# Exploring a minibinder for peptide deformylase

The target is peptide deformylase from Chloroflexota.

Target sequence: MIRPILVVGNPVLRQKAKRVSQIDKSIQRLIDDMIETMKAAPGVGLAAPQVGVPLRLAVIDVDDKITVIINPEIVKTSAEVELDEGCLSVPGFWGRLDRAERVSVKALDRNGKELRIRDAEGLFAQALQHEINHLDGQLYIDRMDTLDKLQRSEPLRRREADEREARRAAGLEEDDESSTKTTPD

Starting minibinder: MTEEEREELRKEARTFKLKLIQMKAKGKAKLKEMKKKSTNPEEIEEFKQEVYREFDEQFPRLMEALEKLEQ

Backbone model:
Amino acid sequence: MIRPILVVGNPVLRQKAKRVSQIDKSIQRLIDDMIETMKAAPGVGLAAPQVGVPLRLAVIDVDDKITVIINPEIVKTSAEVELDEGCLSVPGFWGRLDRAERVSVKALDRNGKELRIRDAEGLFAQALQHEINHLDGQLYIDRMDTLDKLQRSEPLRRREADEREARRAAGLEEDDESSTKTTPD
Amino acid sequence: MTEEEREELRKEARTFKLKLIQMKAKGKAKLKEMKKKSTNPEEIEEFKQEVYREFDEQFPRLMEALEKLEQ
Repeated sequence: MIRPILVVGNPVLRQKAKRVSQIDKSIQRLIDDMIETMKAAPGVGLAAPQVGVPLRLAVIDVDDKITVIINPEIVKTSAEVELDEGCLSVPGFWGRLDRAERVSVKALDRNGKELRIRDAEGLFAQALQHEINHLDGQLYIDRMDTLDKLQRSEPLRRREADEREARRAAGLEEDDESSTKTTPD
Repeated sequence: MTEEEREELRKEARTFKLKLIQMKAKGKAKLKEMKKKSTNPEEIEEFKQEVYREFDEQFPRLMEALEKLEQ
């Protein structure tokens, strides 16, 4: 079942999530719903607080590999890299912020088995840090040193550009100076 | 929207950005003071939630302004 995603302003996003004490059928159903919800949205991760459940549980889909982390803890970080980052709970925007380049995490998987992730890097390392921050009530905008690097997501810009083009084609408004900005992937 | 209206909205967006960064800096300074005074953990958490609430109340106004500027 796809679950509604909460956005900035909802106080559930600011709660410290509670540890999962028992991985029962309700937790398994929540995991399945979260995976379905994540796959139906643009993004590579989802934390349980984002669907209104303040539990220390997240799902990540990077390189077509689903990783479920329960009660995760970052045990090591190294290096620093500046990255572009968006969030389903801050819709229509992304920002530029510093993250650890490498991260090691211990957690439980969905079967309650110990999961050790050593020296993750790239998008997976970014996703791990992002989702674990949600479990502590943090949004990526909290970590930005300046809001001058906050910009709108390409899908929102595309929709508005399409609307302007439709009005122009119908003769309802003059074209504004179009931007030639490119959004690096 | 007119160019004058657009420029006024740019000024508003810059004001919101500065206000939000100042809120974060003020919150961090107060938290540092509370920890230095060995303030109990519940009081520290309550203050953190107040800072988040204030930030989250104002941040959507910045989002709205930035969306309008890219019309």

All structures and binding effects here are computed predictions that experiments would have to confirm.

## 1. Position 20

Problem: What happens on changing the binder's leucine 20 to proline?

Solution: The mutation is predicted to be severely damaging. Leu20, in the first helix, rests against the target's Leu147, while the variant has no reliable docking arrangement. Proline lacks a backbone amide hydrogen and probably disrupts the helix.

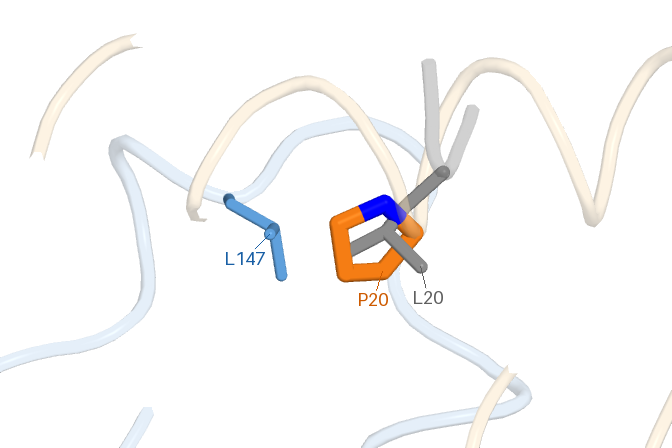
Leucine 20 to proline beside Leu147, with the old side chain gray, the new one orange and the target blue. Only one of the repeated predictions is pictured each time, with dashes for its possible hydrogen bonds; the text follows the consensus of the predictions, so the two can differ.

## 2. Position 59

Problem: What follows from changing the binder's phenylalanine 59 to arginine?

Solution: This is predicted to be highly damaging. From the second helix, Phe59 nestles among the target's Val8, Val90, Ile141 and Leu150. With arginine the binder finds no convincing placement, likely because burying a charge in this greasy patch is costly.

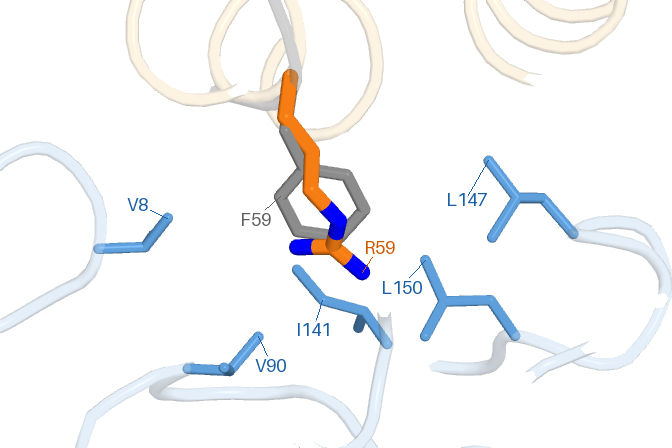
Phenylalanine 59 to arginine, laid onto the earlier pose, near target Val8, Val90, Ile141 and Leu150.

## 3. Position 52

Problem: How does changing the binder's tyrosine 52 to lysine play out?

Solution: The predicted effect is damaging. Tyr52, in the second helix, lies against the target's Arg14, and docking becomes uncertain without it. Lysine removes a flat packing surface and may repel the arginine.

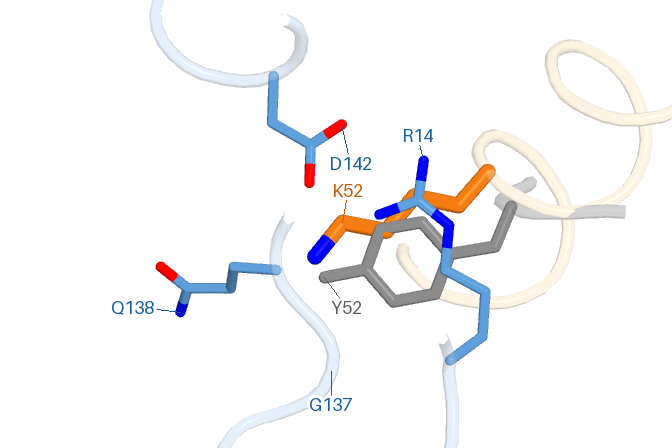
Tyrosine 52 to lysine near target Arg14 and Asp142.

## 4. Positions 24 and 70

Problem: What if the binder's lysine 24 goes to arginine and glutamate 70 to alanine?

Solution: Together they are predicted to be damaging. Lys24, in the first helix, hydrogen bonds to the target backbone at Ile141, Asp142 and Met144. Glu70, near the second helix's end, forms a salt bridge with the target's Arg152. The variant docks unreliably, and either mutation could be responsible.

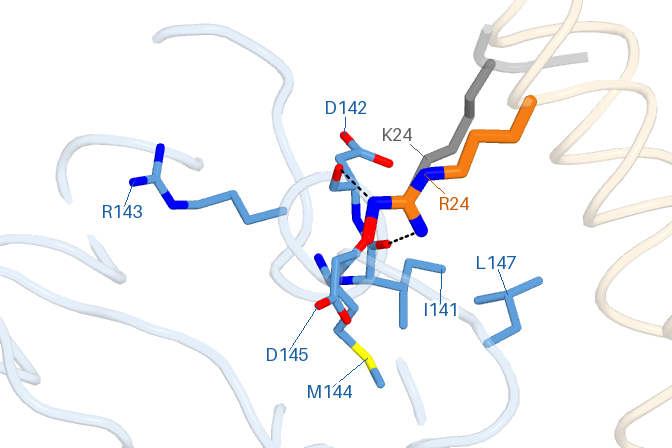
Lysine 24 to arginine near target Ile141, Asp142 and Met144.

## 5. Position 67

Problem: What comes of changing the binder's glutamate 67 to alanine?

Solution: It is predicted to be tolerated, with no real change, so the starting design remains the running best. Both side chains touch the target's Arg152 from the second helix, suggesting that the charge adds little here.

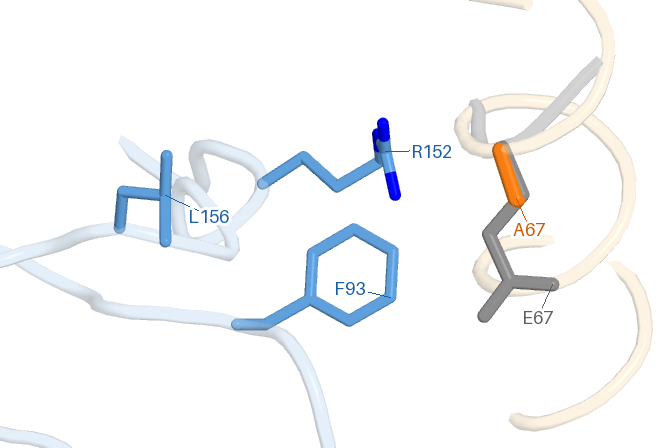
Glutamate 67 to alanine near target Phe93 and Arg152.

## 6. Position 55

Problem: How does the binder respond to changing phenylalanine 55 to histidine?

Solution: This mutation is predicted to be damaging. Phe55, in the second helix, leans on the target's Ile141, whereas the histidine variant has no dependable placement. A smaller, more polar ring probably suits that hydrocarbon neighbor poorly.

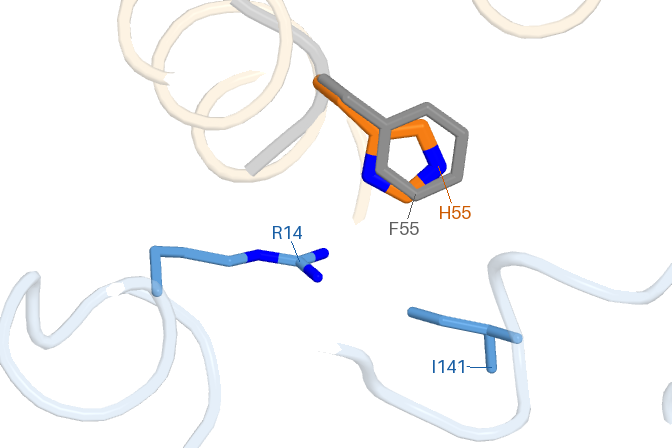
Phenylalanine 55 to histidine near target Arg14 and Ile141.

## 7. Position 24

Problem: What happens on changing the binder's lysine 24 to histidine?

Solution: The variant is predicted to be strongly advantageous and becomes the running best. His24 keeps the hydrogen bonds to the target backbone at Ile141 and Met144, drops the one to Asp142 in this model, and adds packing against Leu147. A compact ring that can both bond and pack may explain the gain.

The whole binder also shifts. Its Lys17 gives up the target's Leu147 and Asp148, salt bridge included, for a hydrogen bond to the Leu150 backbone. Binder Ile21 and Tyr52 now reach target Asp148 and Asp142, respectively.

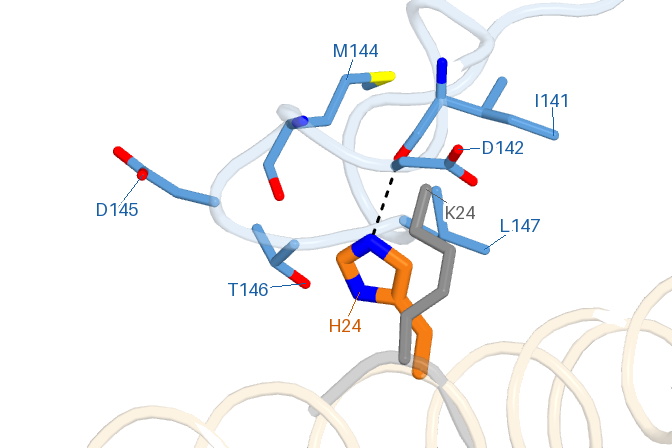
Lysine 24 to histidine, with the old binder laid onto the new pose, near target Ile141, Met144 and Leu147.

## 8. Positions 66 and 70

Problem: What if the binder's leucine 66 goes to alanine and glutamate 70 to lysine?

Solution: The pair is predicted to be damaging. In the second helix, Ala66 still meets the target's Phe93 and Arg152, as leucine does. Lys70 loses the salt bridge to Arg152 and only grazes the target's Pro155. New packing by binder Pro60 and Met63 on target Val8 and Val90 does not compensate. Charge reversal and lost bulk are both plausible causes.

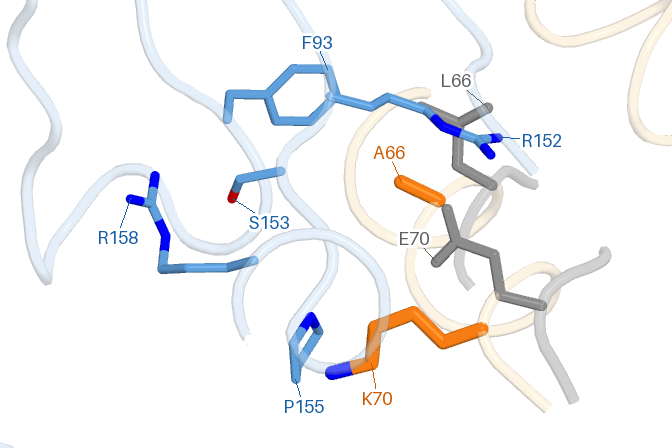
Leucine 66 to alanine and glutamate 70 to lysine near target Phe93, Arg152 and Pro155.

## 9. Position 20

Problem: What results from changing the binder's leucine 20 to alanine?

Solution: A heavily damaging effect is predicted. Both side chains merely brush the target's Leu147, so direct contact explains little, although binder Lys17 loses its hydrogen bond to the target's Leu150. Since helix-friendly alanine suffers as proline does, leucine's bulk may help support the binder's shape.

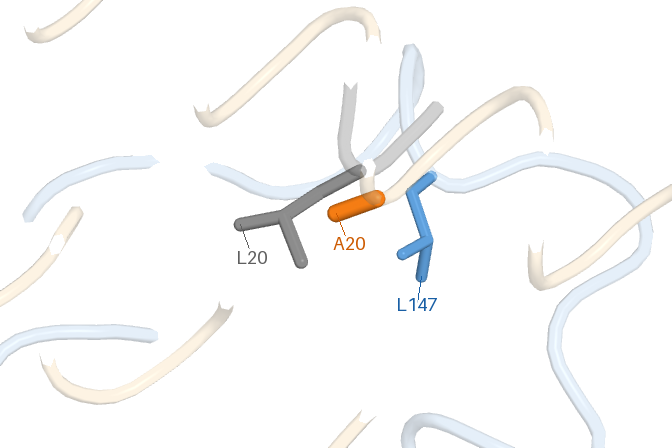
Leucine 20 to alanine beside target Leu147.

## 10. Position 66

Problem: How does changing the binder's leucine 66 to valine turn out?

Solution: It is predicted to be very damaging. Val66 still touches the target's Arg152 but loses Phe93. Alanine keeps that contact in variant 8, so shortness alone is an unlikely explanation. Valine's branching next to the backbone may fit this helix badly.

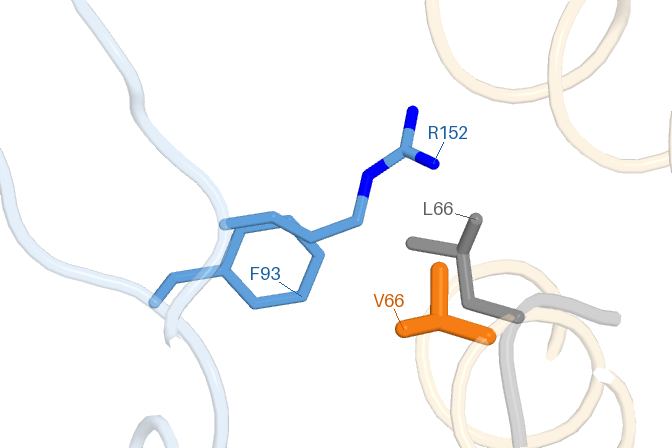
Leucine 66 to valine near target Phe93 and Arg152.

## 11. Position 62

Problem: What is the effect of changing the binder's leucine 62 to tyrosine?

Solution: Predicted to be advantageous, this variant becomes the running best. Both residues sit against the target's Phe93 from the second helix, and binder Lys17 loses its hydrogen bond to the target's Leu150. Ring-to-ring packing may help, but the contacts alone do not explain the gain.

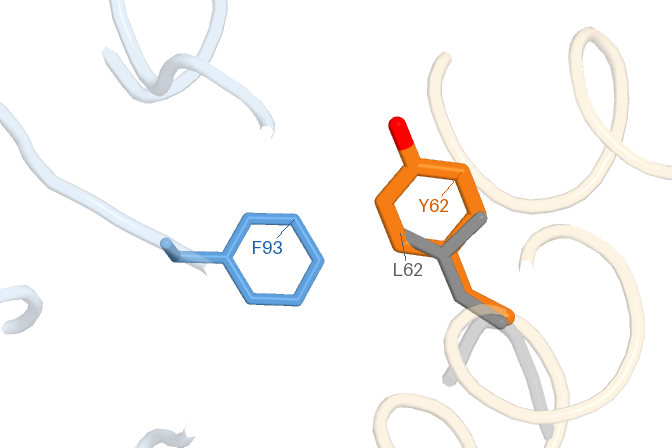
Leucine 62 to tyrosine beside target Phe93.

## 12. Positions 60 and 65

Problem: What if the binder's proline 60 goes to leucine and alanine 65 to threonine?

Solution: The combination is predicted to be advantageous, and both mutations join the running best. Pro60 skims the target's Val8 and Gly9, Leu60 skims only Val8, and neither residue at 65 holds a lasting target contact. Binder Asp56 and Phe59 gain packing on target Val8 and Ile141, while binder Lys28 leaves target Asp145 and binder Glu45 loses its salt bridge to target Lys16. Removing proline may steady the second helix, but neither mutation is tested alone.

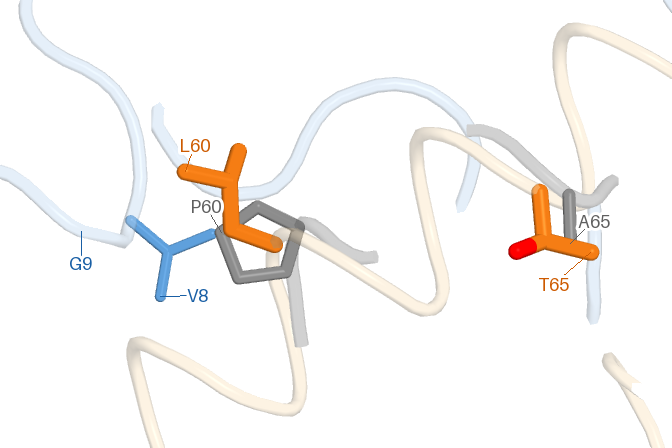
Proline 60 to leucine and alanine 65 to threonine, with target Val8 and Gly9.

## 13. Positions 60 and 63

Problem: What follows when the binder's leucine 60 goes to phenylalanine and methionine 63 to phenylalanine?

Solution: This pairing is predicted to be damaging. Phe60 settles against the target's Val7. Met63, in the second helix, spans the target's Val8, Pro91 and Phe93, but Phe63 keeps only Pro91. The rigid rings may fit poorly, despite a new salt bridge from binder Glu67 to target Arg152 and a backbone hydrogen bond linking binder Glu70 with target Arg158.

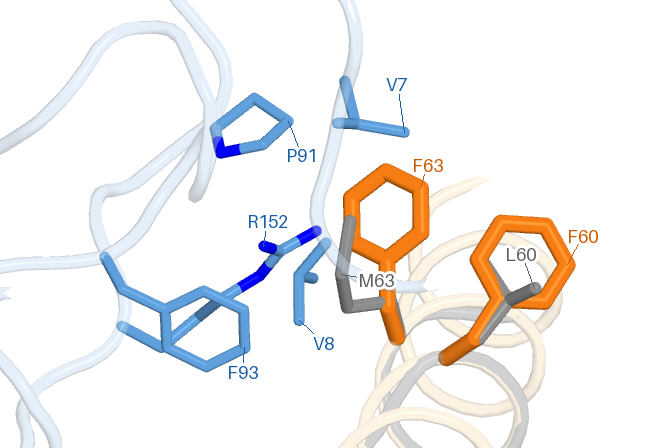
Leucine 60 to phenylalanine and methionine 63 to phenylalanine near target Val7, Val8, Pro91 and Phe93.

## 14. Position 59

Problem: What happens on changing the binder's phenylalanine 59 to methionine?

Solution: The mutation is predicted to be tolerated, leaving the running best in place. Met59 retains the target's Val8 and Phe93 but lets go of Val90, Ile141 and Leu150. Alongside the arginine result, this suggests that nonpolar character matters more than the ring itself.

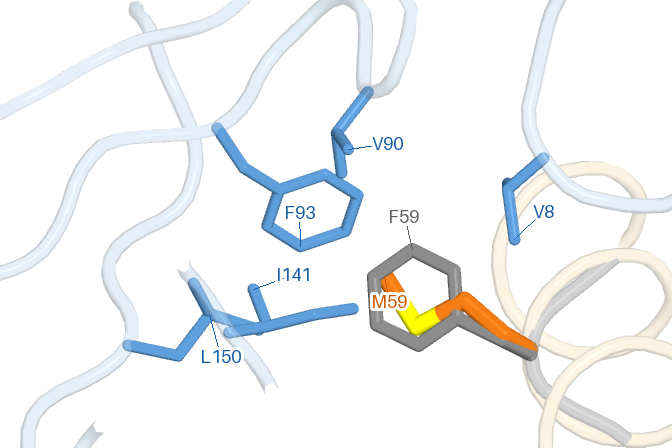
Phenylalanine 59 to methionine near target Val8, Val90, Phe93, Ile141 and Leu150.

## 15. Positions 62 and 63

Problem: What if the binder's tyrosine 62 goes to leucine and methionine 63 to isoleucine?

Solution: The two are predicted to be tolerated, with no clear gain, and are not carried forward. Leu62 still meets the target's Phe93, while Ile63 keeps Pro91 and Phe93 but loses Val8. Tyrosine's earlier advantage may depend on its neighbors, or the mutations may offset each other.

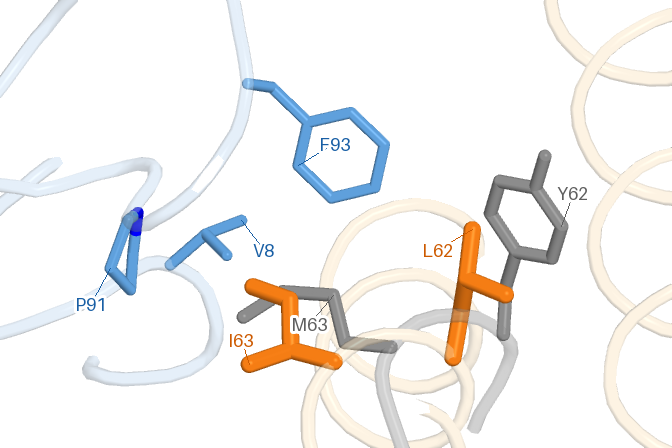
Tyrosine 62 to leucine and methionine 63 to isoleucine near target Val8, Pro91 and Phe93.

## 16. Position 70

Problem: How does changing the binder's glutamate 70 to aspartate play out?

Solution: The predicted effect is neutral, so the running best keeps glutamate. The shorter Asp70 loses the target's Pro155 but preserves the salt bridge with Arg152. Charge seems to count for more than length here.

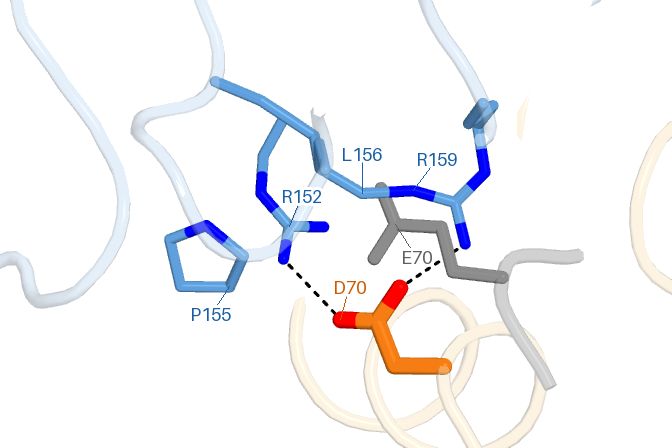
Glutamate 70 to aspartate near target Arg152 and Pro155.

## 17. Position 49

Problem: What comes of changing the binder's glutamine 49 to methionine?

Solution: This is predicted to be tolerated, without displacing the running best. Gln49, in the second helix, hydrogen bonds to the backbone of the target's Arg14, which Met49 only brushes. That bond appears dispensable, perhaps because water can replace it.

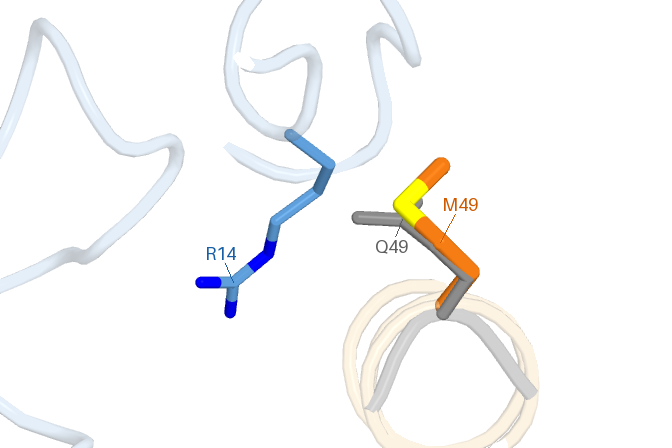
Glutamine 49 to methionine beside target Arg14.

## 18. Positions 24 and 52

Problem: What if the binder's histidine 24 goes to tryptophan and tyrosine 52 to aspartate?

Solution: The variant is predicted to be severely damaging. In the running best, His24 hydrogen bonds to the target backbone at Ile141, Asp142 and Met144. Trp24 keeps only the Ile141 bond and spreads across Met144 through Leu147. Asp52 gains a salt bridge with the target's Arg14 but puts negative charge near Asp142, where tyrosine packs. Binder Ile21, Gln49 and Phe59 also lose contacts. Crowding, repulsion or both could be responsible.

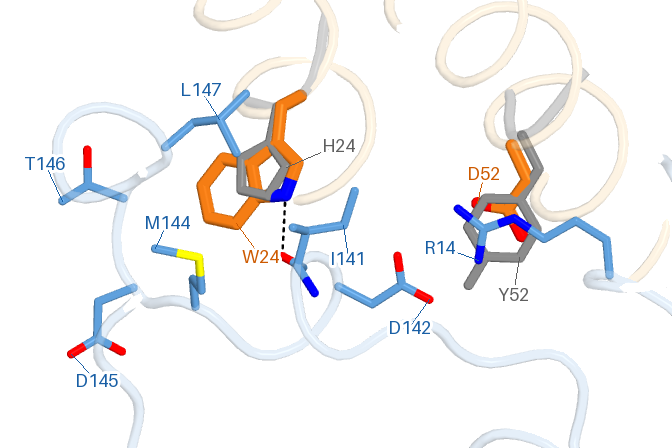
Histidine 24 to tryptophan and tyrosine 52 to aspartate, with the old binder laid onto the new pose, near target Arg14, Ile141, Asp142 and Met144.

## What this target wants from a binder

The best design is variant 12, which carries lysine 24 to histidine, proline 60 to leucine, leucine 62 to tyrosine and alanine 65 to threonine. It is predicted to be far better than the start, with a confidently modelled interface.

Final minibinder: MTEEEREELRKEARTFKLKLIQMHAKGKAKLKEMKKKSTNPEEIEEFKQEVYREFDEQFLRYMETLEKLEQ

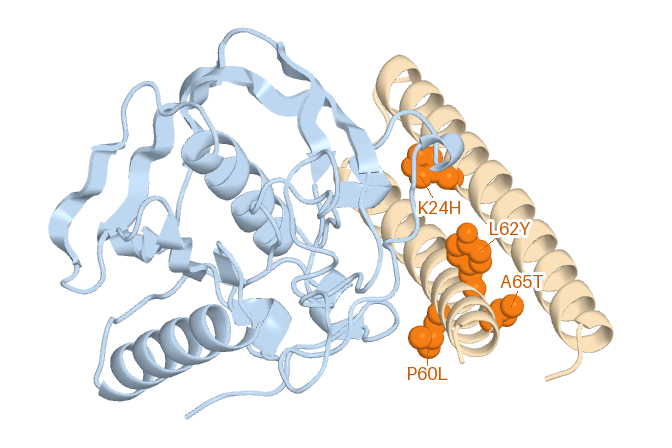
The final complex, with the target pale blue, the binder pale orange and side chains that differ from the start as orange spheres.

The predictions favor a nonpolar face on the binder's second helix. Phe55 covers the target's Ile141 and Leu147, and phenylalanine or methionine at 59 sits by Val8 and Phe93. Binder Tyr62, Met63 and Leu66 gather around that same Phe93. On the first helix, the favored residues are leucine at 20 and histidine at 24, which bonds to the target backbone while packing on Leu147.

Around this core, the models favor binder Tyr52 between the target's Arg14 and Asp142, and an acidic residue at 70 facing Arg152. Binder Asp56 also pairs with Arg14, though it is never varied. Binder positions 49 and 67 appear more forgiving.

The predictions argue against proline or alanine at binder position 20, lysine at 52, histidine at 55, arginine at 59 and valine at 66. Arginine or tryptophan at 24, aspartate at 52, phenylalanine at 60 or 63, alanine at 66, and alanine or lysine at 70 also warrant caution, although each is tested only alongside another mutation.